Side-chain changes in an antibody against a Marinilabilia redox-active protein

The target is a redox-active protein from Marinilabilia, possibly a single domain of it. The site is largely helical, with adjoining loops, and the binder is an antibody Fv.

Target sequence: MVPNVPVKKEFENASGYYHHPDYRYNCAQAMVCHFGGSEADISEMKPMGSGRAPKGYCGALHGALVLLDKHPLSQNACIKAFSEETGSPFCRQIRKQGTISCRRCIEIADKTLSSFLQQNL

Starting design: VH: QVQLQQSGPRLVRPSQTLSLTCAISGDSVSKNNVAWSWIRQSPSRGLEWLGRTYFVNRWSNDYAVSVKSRITVNPDTSRNQFTLQLNSVTPEDTALYYCARYSEPLSPGDEYIHYWGQGTLVTVSS VL: QSALTQPASVSGSPGQSITISCTGTSSDVEYLNYVSWYQQHPDKAPKVLLYEVSKRPSGVSSRFSGSKSGNTASLTISGLQAEDQADYHCSSLANVDRWVFGGGTKLTVL

A model of the two together, with the target as the first chain:
């Protein structure tokens, strides 16, 4: 089941939280915060930046997958859609390509997750 | 009530393609957040998931690593069925093949796999 | 090769309780709650007993219960009956691209 928590609209997309002077969030924290995660949920994402997410996934992608907990088909579809646009689900490979910024990865992850939330809402 | 009815040949020669069909009644192959899977069972390896097709915003496939170079699972929305094609079979592909329906829990009481086809014993032999 | 390890066989007498273990990796078992258990009588398709570790579908007896501790999920059958003699399989949909089964456990009711 996709979370039914209303998305906060402080920014147009989740990238507004990324390295914000007040919030100082990483990619995963920005995603979870934007989509209505609690302060505890956001804190759990702190160690997930800079390629430290499980399996080496992009932190923004990892945040999206956490938000799709218990929905493994949606998680897999999200990984595929993100990877098609970024070239890889893995932080190290995206950085090696050098053509897509971390902020852009967050924008892509936001768009991808949002499409699944609208489908299930 | 969802029912899955399997069809296809029971004997396939080595190096040929194994093709099976699973007809669906009581549900749609294109239902959102439902996966249509093939699973096989043999004495030496037990139950083994092979692959699935599903629709979440678009059609997707996932395949087990052990067979992904040889397998295709396709939906057929006009006939409300889905198929398995397994290329280049060997005697090690001899097994009882099941199709199955998996659904994400969108509501309380939805379950993961609780609809299975009747099984098709496929022998790969010259 | 099976990613989930089950004992090959277990046995018990009517009225007793038995437990079947299913051990895997942290990513297949500990960190996710997609463990399921299936009962399979001879010449029949598997039937789901439990999903999400411990949830019972409608129509499944409360004699079947499930739990998880660390990398091990467990199926417990209390009040063992003759019709419980069957094969039991665990599975995990642990990753988005990974659905794995245990090797199966033959339960004999003596």

Numbering runs sequentially along each chain. The site centres on target Lys70 to Glu84, with Ser115, Phe116, Gln119 and Asn120 alongside. All structures and binding effects here are computed, not measured. Each mutant is made from, and compared with, the working design, meaning the best so far.

Changing heavy-chain glutamate 104 to leucine is likely a major setback. Glu104 lies against target His71, Pro72 and Leu73 and hydrogen-bonds to the backbone of Leu73 and Ser74. A leucine side chain cannot make those bonds, and the mutant has no reliable pose.

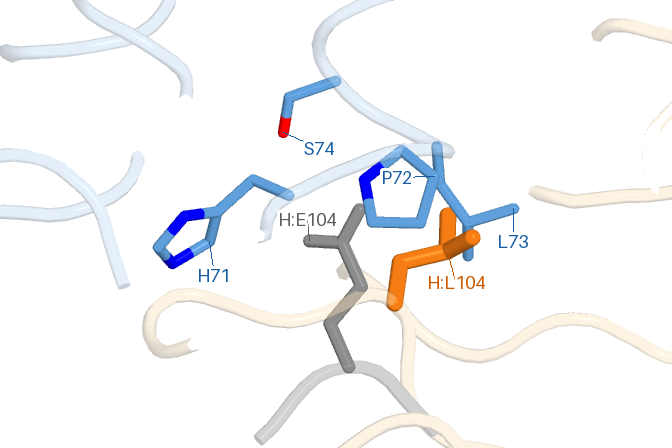
Heavy-chain glutamate 104 (gray) to leucine (orange), laid onto the earlier pose, with target His71 to Ser74 (blue). Here and below, any dashes link polar atoms that lie close in one sampled model; a bond that most other predictions lack is treated as absent in the text.

With heavy-chain valine 56 changed to tryptophan, the predicted hold is far looser. Val56 nestles among target Leu73, Ser74, Ala77 and Phe116. The mutant cannot be placed confidently, perhaps because the indole is too large.

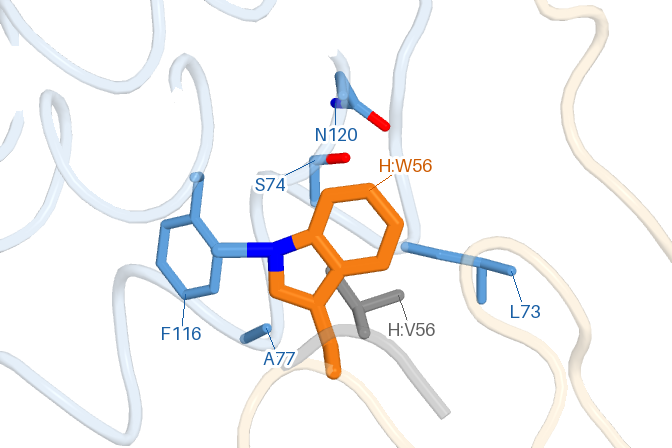
Heavy-chain valine 56 to tryptophan, with target Leu73, Ala77 and Phe116.

Once heavy-chain glutamate 104 becomes methionine, the modelled interaction is severely undermined. No dependable pose emerges, suggesting that a flexible nonpolar chain cannot replace the carboxylate's grip on the target backbone.

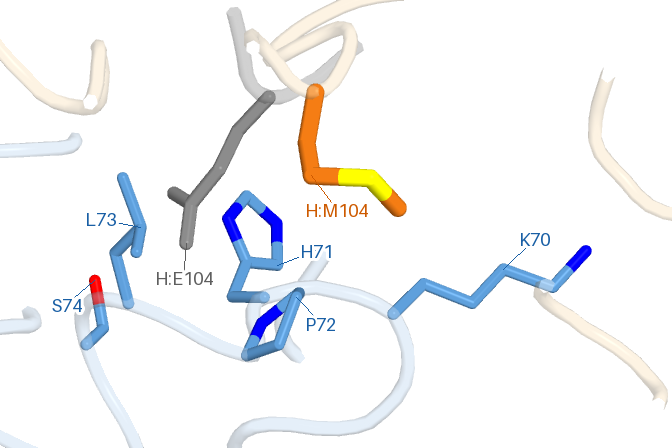
Heavy-chain glutamate 104 to methionine, with target Lys70 to Ser74.

Heavy-chain glutamate 104 to arginine is predicted to yield a much looser binder. Its placement is uncertain, but arginine donates hydrogen bonds where the target backbone probably needs an acceptor.

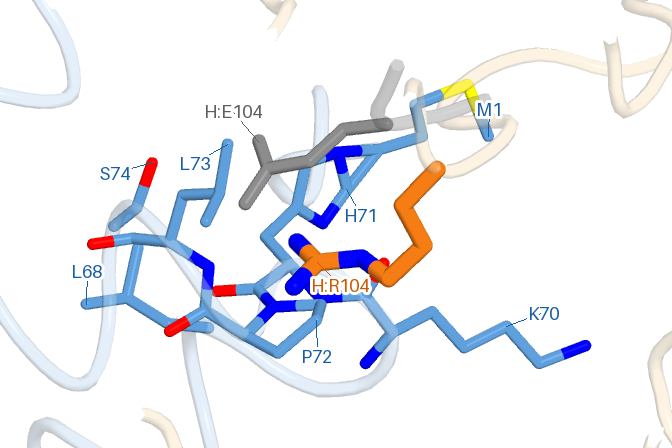
Heavy-chain glutamate 104 to arginine, laid onto the earlier pose, with target Lys70 to Ser74.

Heavy-chain alanine 35 to valine, with heavy-chain leucine 106 to tyrosine, is likely a large setback. Ala35 rests on target Leu73, while Leu106 only grazes target His71. Crowding is plausible, but there is no trustworthy pose, and neither change can be blamed alone.

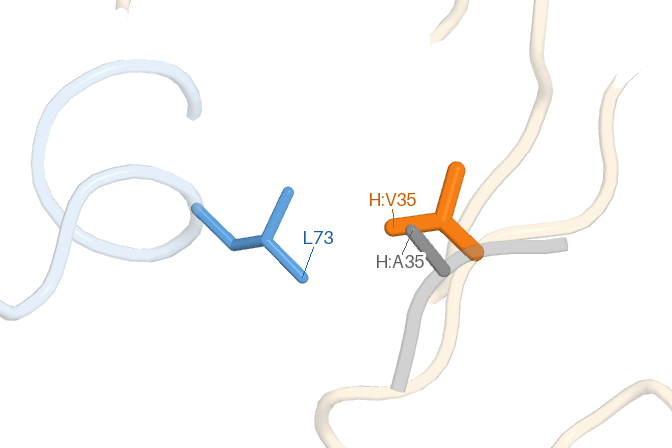
Heavy-chain alanine 35 to valine, with target Leu73.

With heavy-chain proline 105 changed to tryptophan and light-chain leucine 32 to phenylalanine, the predicted hold is tighter. Pro105 scarcely reaches target Lys70 and His71, whereas Trp105 lies against target Pro3, His71 and Asn120. Leu32 has no consistent partner, whereas Phe32 meets target Leu65, Val66 and Asp69. Light-chain Tyr34 gains a hydrogen bond to target Gln75, and heavy-chain Asn32 loses one to target Gln119. The rings probably help by covering unused surface, though their shares cannot be separated. Both enter the working design.

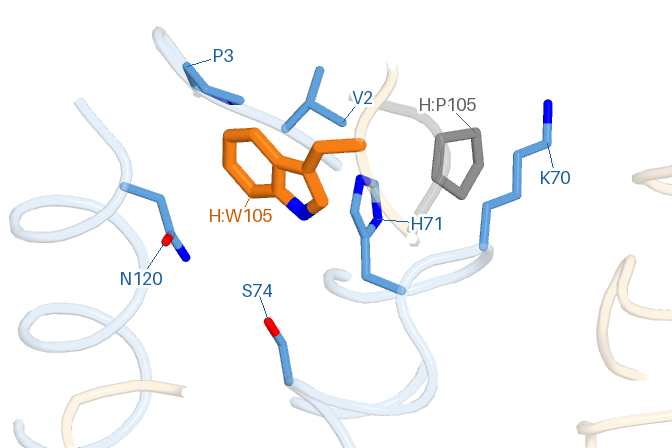
Heavy-chain proline 105 to tryptophan, with target Pro3, His71 and Asn120.

Once heavy-chain valine 56 becomes phenylalanine, the computed interaction is greatly weakened. The ring keeps target Ala77 and Phe116 but trades Leu73 for Ser74 and Asn120. Heavy-chain Asn33 loses its hydrogen bond to target Ser74, and heavy-chain Asn57 leaves target Phe116. The added bulk seems to disturb its neighbours.

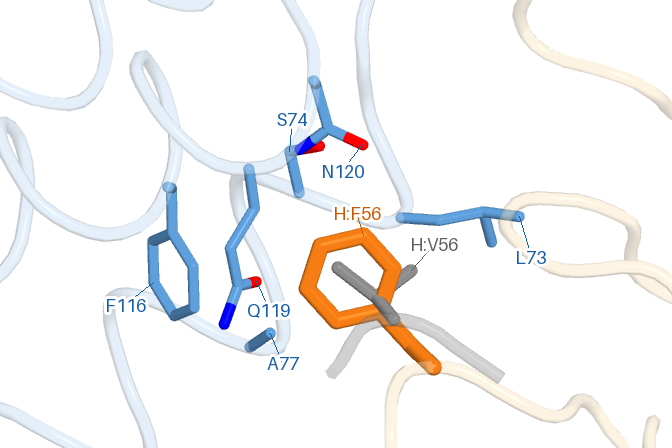
Heavy-chain valine 56 to phenylalanine, with target Ser74, Ala77, Phe116 and Asn120.

Heavy-chain tyrosine 102 to isoleucine is expected to yield a far looser binder. Tyr102 covers target Pro72 and Leu73, and the mutant finds no convincing pose. Hydrophobicity alone apparently cannot replace the ring's shape and reach.

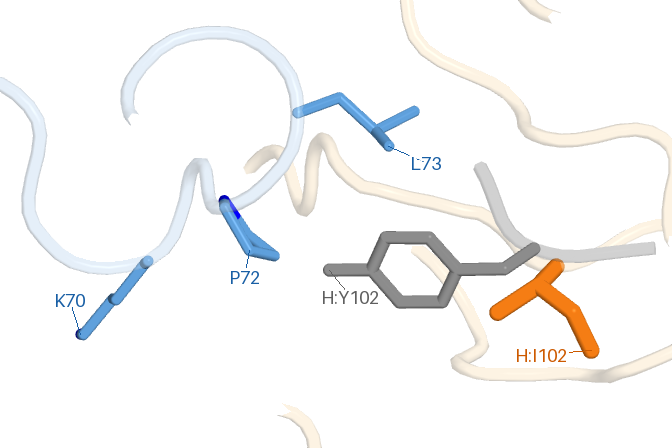
Heavy-chain tyrosine 102 to isoleucine, with target Pro72 and Leu73.

Light-chain leucine 93 to isoleucine is likely a wash. Both isomers rest on target Pro72, which seems to accept either shape. The working design keeps leucine.

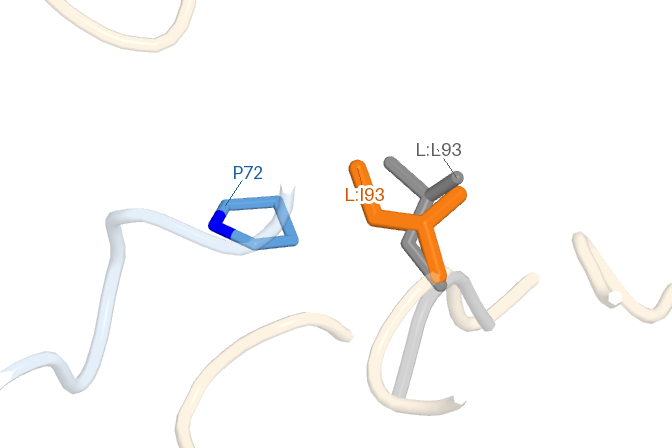
Light-chain leucine 93 to isoleucine, with target Pro72.

With heavy-chain asparagine 57 changed to tyrosine and light-chain tyrosine 31 to isoleucine, the modelled hold is much looser. Asn57 touches target Phe116, and Tyr31 touches target Pro54. The mutant's placement is unresolved, so contacts cannot show which change is responsible.

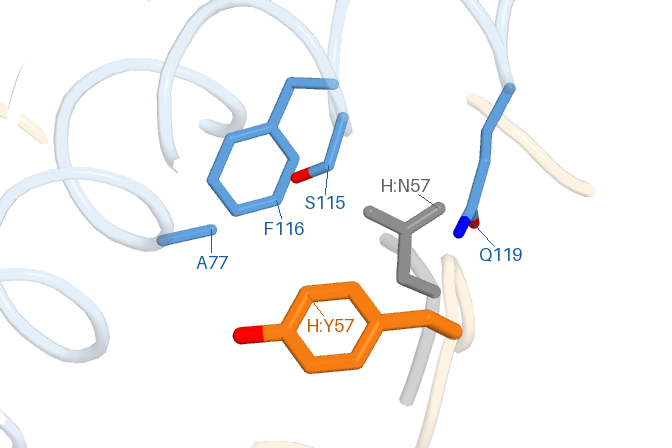
Heavy-chain asparagine 57 to tyrosine, laid onto the earlier pose, with target Ser115, Phe116 and Gln119.

Once heavy-chain arginine 58 becomes valine, the predicted interaction is roughly preserved. The salt bridge to target Glu84 disappears, and valine finds no lasting contact. The bridge may add little, as is common when water competes for charged groups. Arg58 stays.

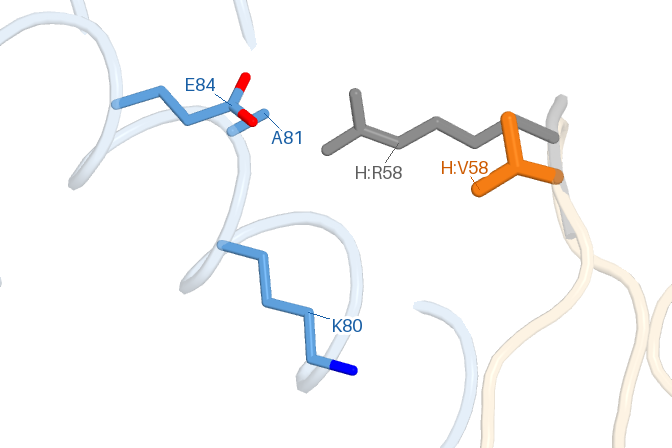
Heavy-chain arginine 58 to valine, with target Lys80, Ala81 and Glu84.

Heavy-chain alanine 35 to tryptophan, with heavy-chain valine 56 to phenylalanine, is predicted to yield a looser binder. The pose shifts. Trp35 reaches target Ser74 as well as Leu73, while Phe56 leaves Leu73 and meets target Ala77, Cys78, Ala81, Thr112 and Phe116. Heavy-chain Arg52 and Tyr54 also lose Leu73. The penalty is milder than with Phe56 alone, so the shift may partly accommodate the ring, but new contacts do not guarantee a better design.

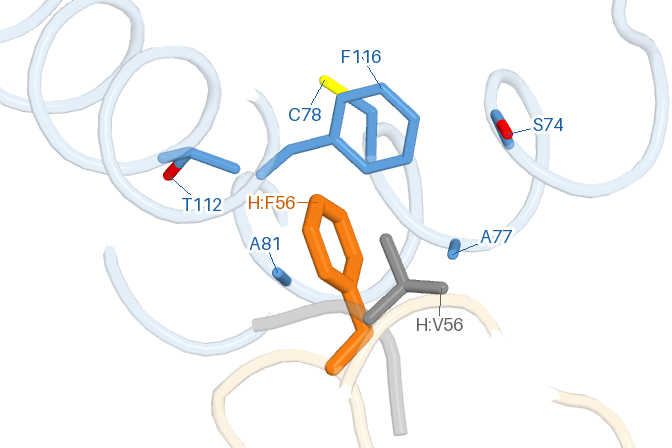
Heavy-chain valine 56 to phenylalanine, the old binder laid onto the new pose, with target Ala77, Cys78, Ala81, Thr112 and Phe116.

Heavy-chain serine 60 to isoleucine is likely a large improvement. Serine merely brushes target Lys80, whereas isoleucine settles against Ala77 and Lys80. Alanine's methyl and lysine's hydrocarbon stem plausibly offer a nonpolar patch that serine leaves unfilled. Heavy-chain Asn57 gains a hydrogen bond to target Ser115, and light-chain Val96 reaches target Pro72. In exchange, heavy-chain Arg52 and Val56 leave target Leu73, and heavy-chain Asn61 loses its backbone hydrogen bond to Lys80. Ile60 joins the working design.

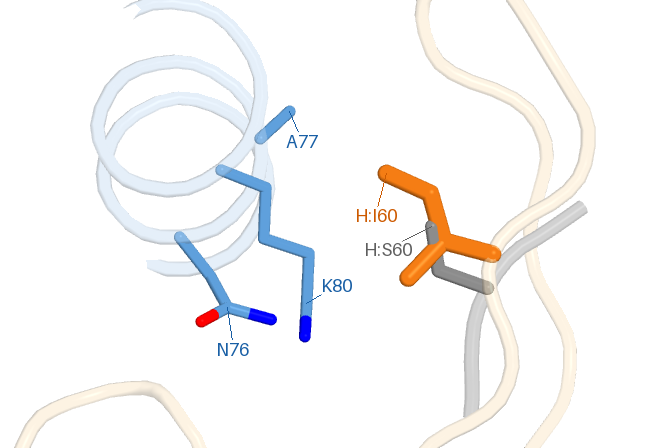
Heavy-chain serine 60 to isoleucine, with target Asn76, Ala77 and Lys80.

With heavy-chain phenylalanine 55 changed to aspartate and heavy-chain arginine 58 to tyrosine, the expected hold is far looser. Phe55 only skims target Gln119, and Arg58's bridge to target Glu84 appears dispensable. These contacts do not explain the loss, and the mutant has no secure pose.

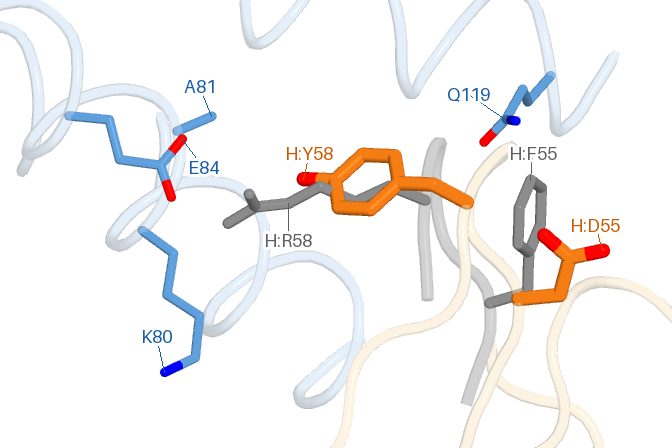
Heavy-chain phenylalanine 55 to aspartate and arginine 58 to tyrosine, laid onto the earlier pose, with target Glu84 and Gln119.

Once heavy-chain tyrosine 102 becomes lysine, the modelled interaction is badly undermined. Lysine keeps target Leu73 but loses Pro72. Despite some gains elsewhere, heavy-chain Glu104 loses target His71 and its bond to the Leu73 backbone, and heavy-chain Asn33 loses its bond to target Ser74. The tyrosine ring may therefore help align this polar network.

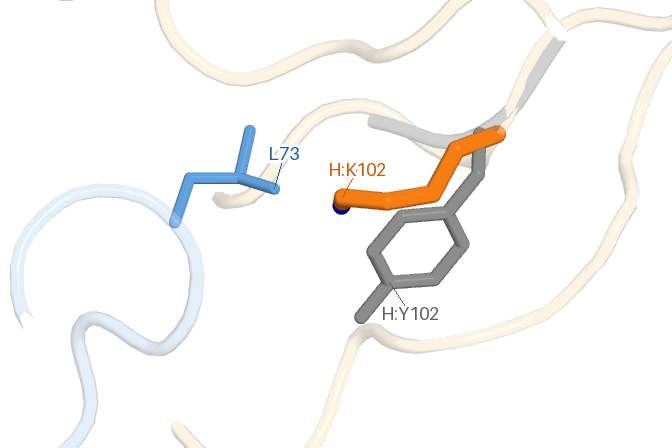
Heavy-chain tyrosine 102 to lysine, the old binder laid onto the new pose, with target Leu73.

Heavy-chain arginine 58 to lysine is predicted to yield a binder about equivalent to the working design. The salt bridge to target Glu84 fades to a glancing contact, again suggesting that it matters little. Arg58 is retained.

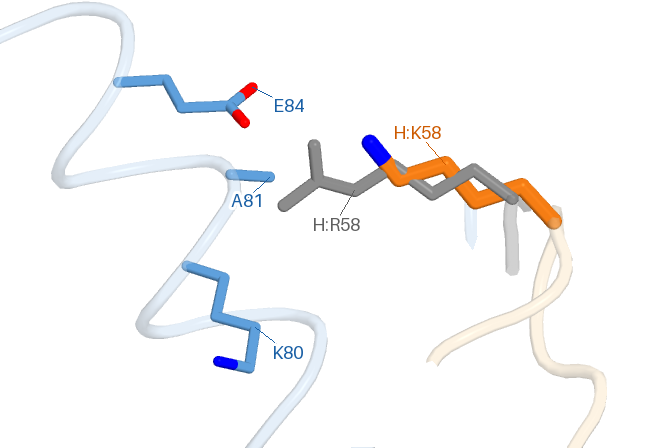
Heavy-chain arginine 58 to lysine, with target Lys80, Ala81 and Glu84.

The best design overall carries heavy-chain Trp105 and Ile60 and light-chain Phe32. It ranks far above the start, with a moderately confident predicted interface.

Final design: VH: QVQLQQSGPRLVRPSQTLSLTCAISGDSVSKNNVAWSWIRQSPSRGLEWLGRTYFVNRWINDYAVSVKSRITVNPDTSRNQFTLQLNSVTPEDTALYYCARYSEWLSPGDEYIHYWGQGTLVTVSS VL: QSALTQPASVSGSPGQSITISCTGTSSDVEYFNYVSWYQQHPDKAPKVLLYEVSKRPSGVSSRFSGSKSGNTASLTISGLQAEDQADYHCSSLANVDRWVFGGGTKLTVL

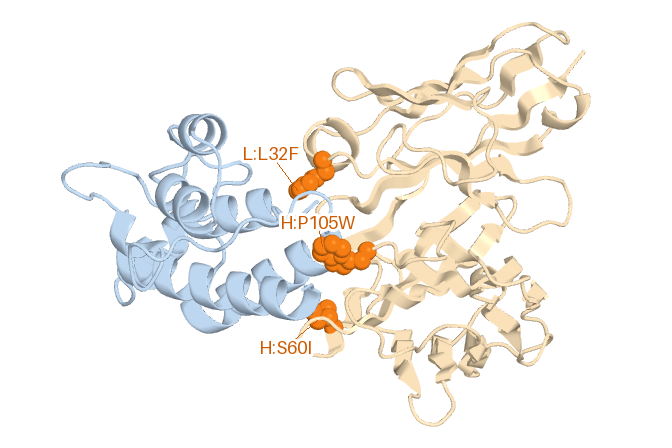
The final complex, with the target pale blue, the binder pale orange and the side chains that differ from the start as orange spheres.

The predictions favor a binder anchored on target Pro72, Leu73 and Ser74, with a carboxylate at heavy-chain 104 for the backbone and a tyrosine ring at heavy-chain 102. Around target Ala77, they favor compact valine at heavy-chain 56 and nonpolar isoleucine at heavy-chain 60. Aromatic rings at heavy-chain 105 and light-chain 32 are favored as a pair, although only Trp105 keeps steady contacts in the final model. Heavy-chain 58 tolerates valine or lysine, and light-chain 93 tolerates isoleucine. The predictions argue against large rings at heavy-chain 56, removing the ring at heavy-chain 102, and nonpolar or positive side chains at heavy-chain 104.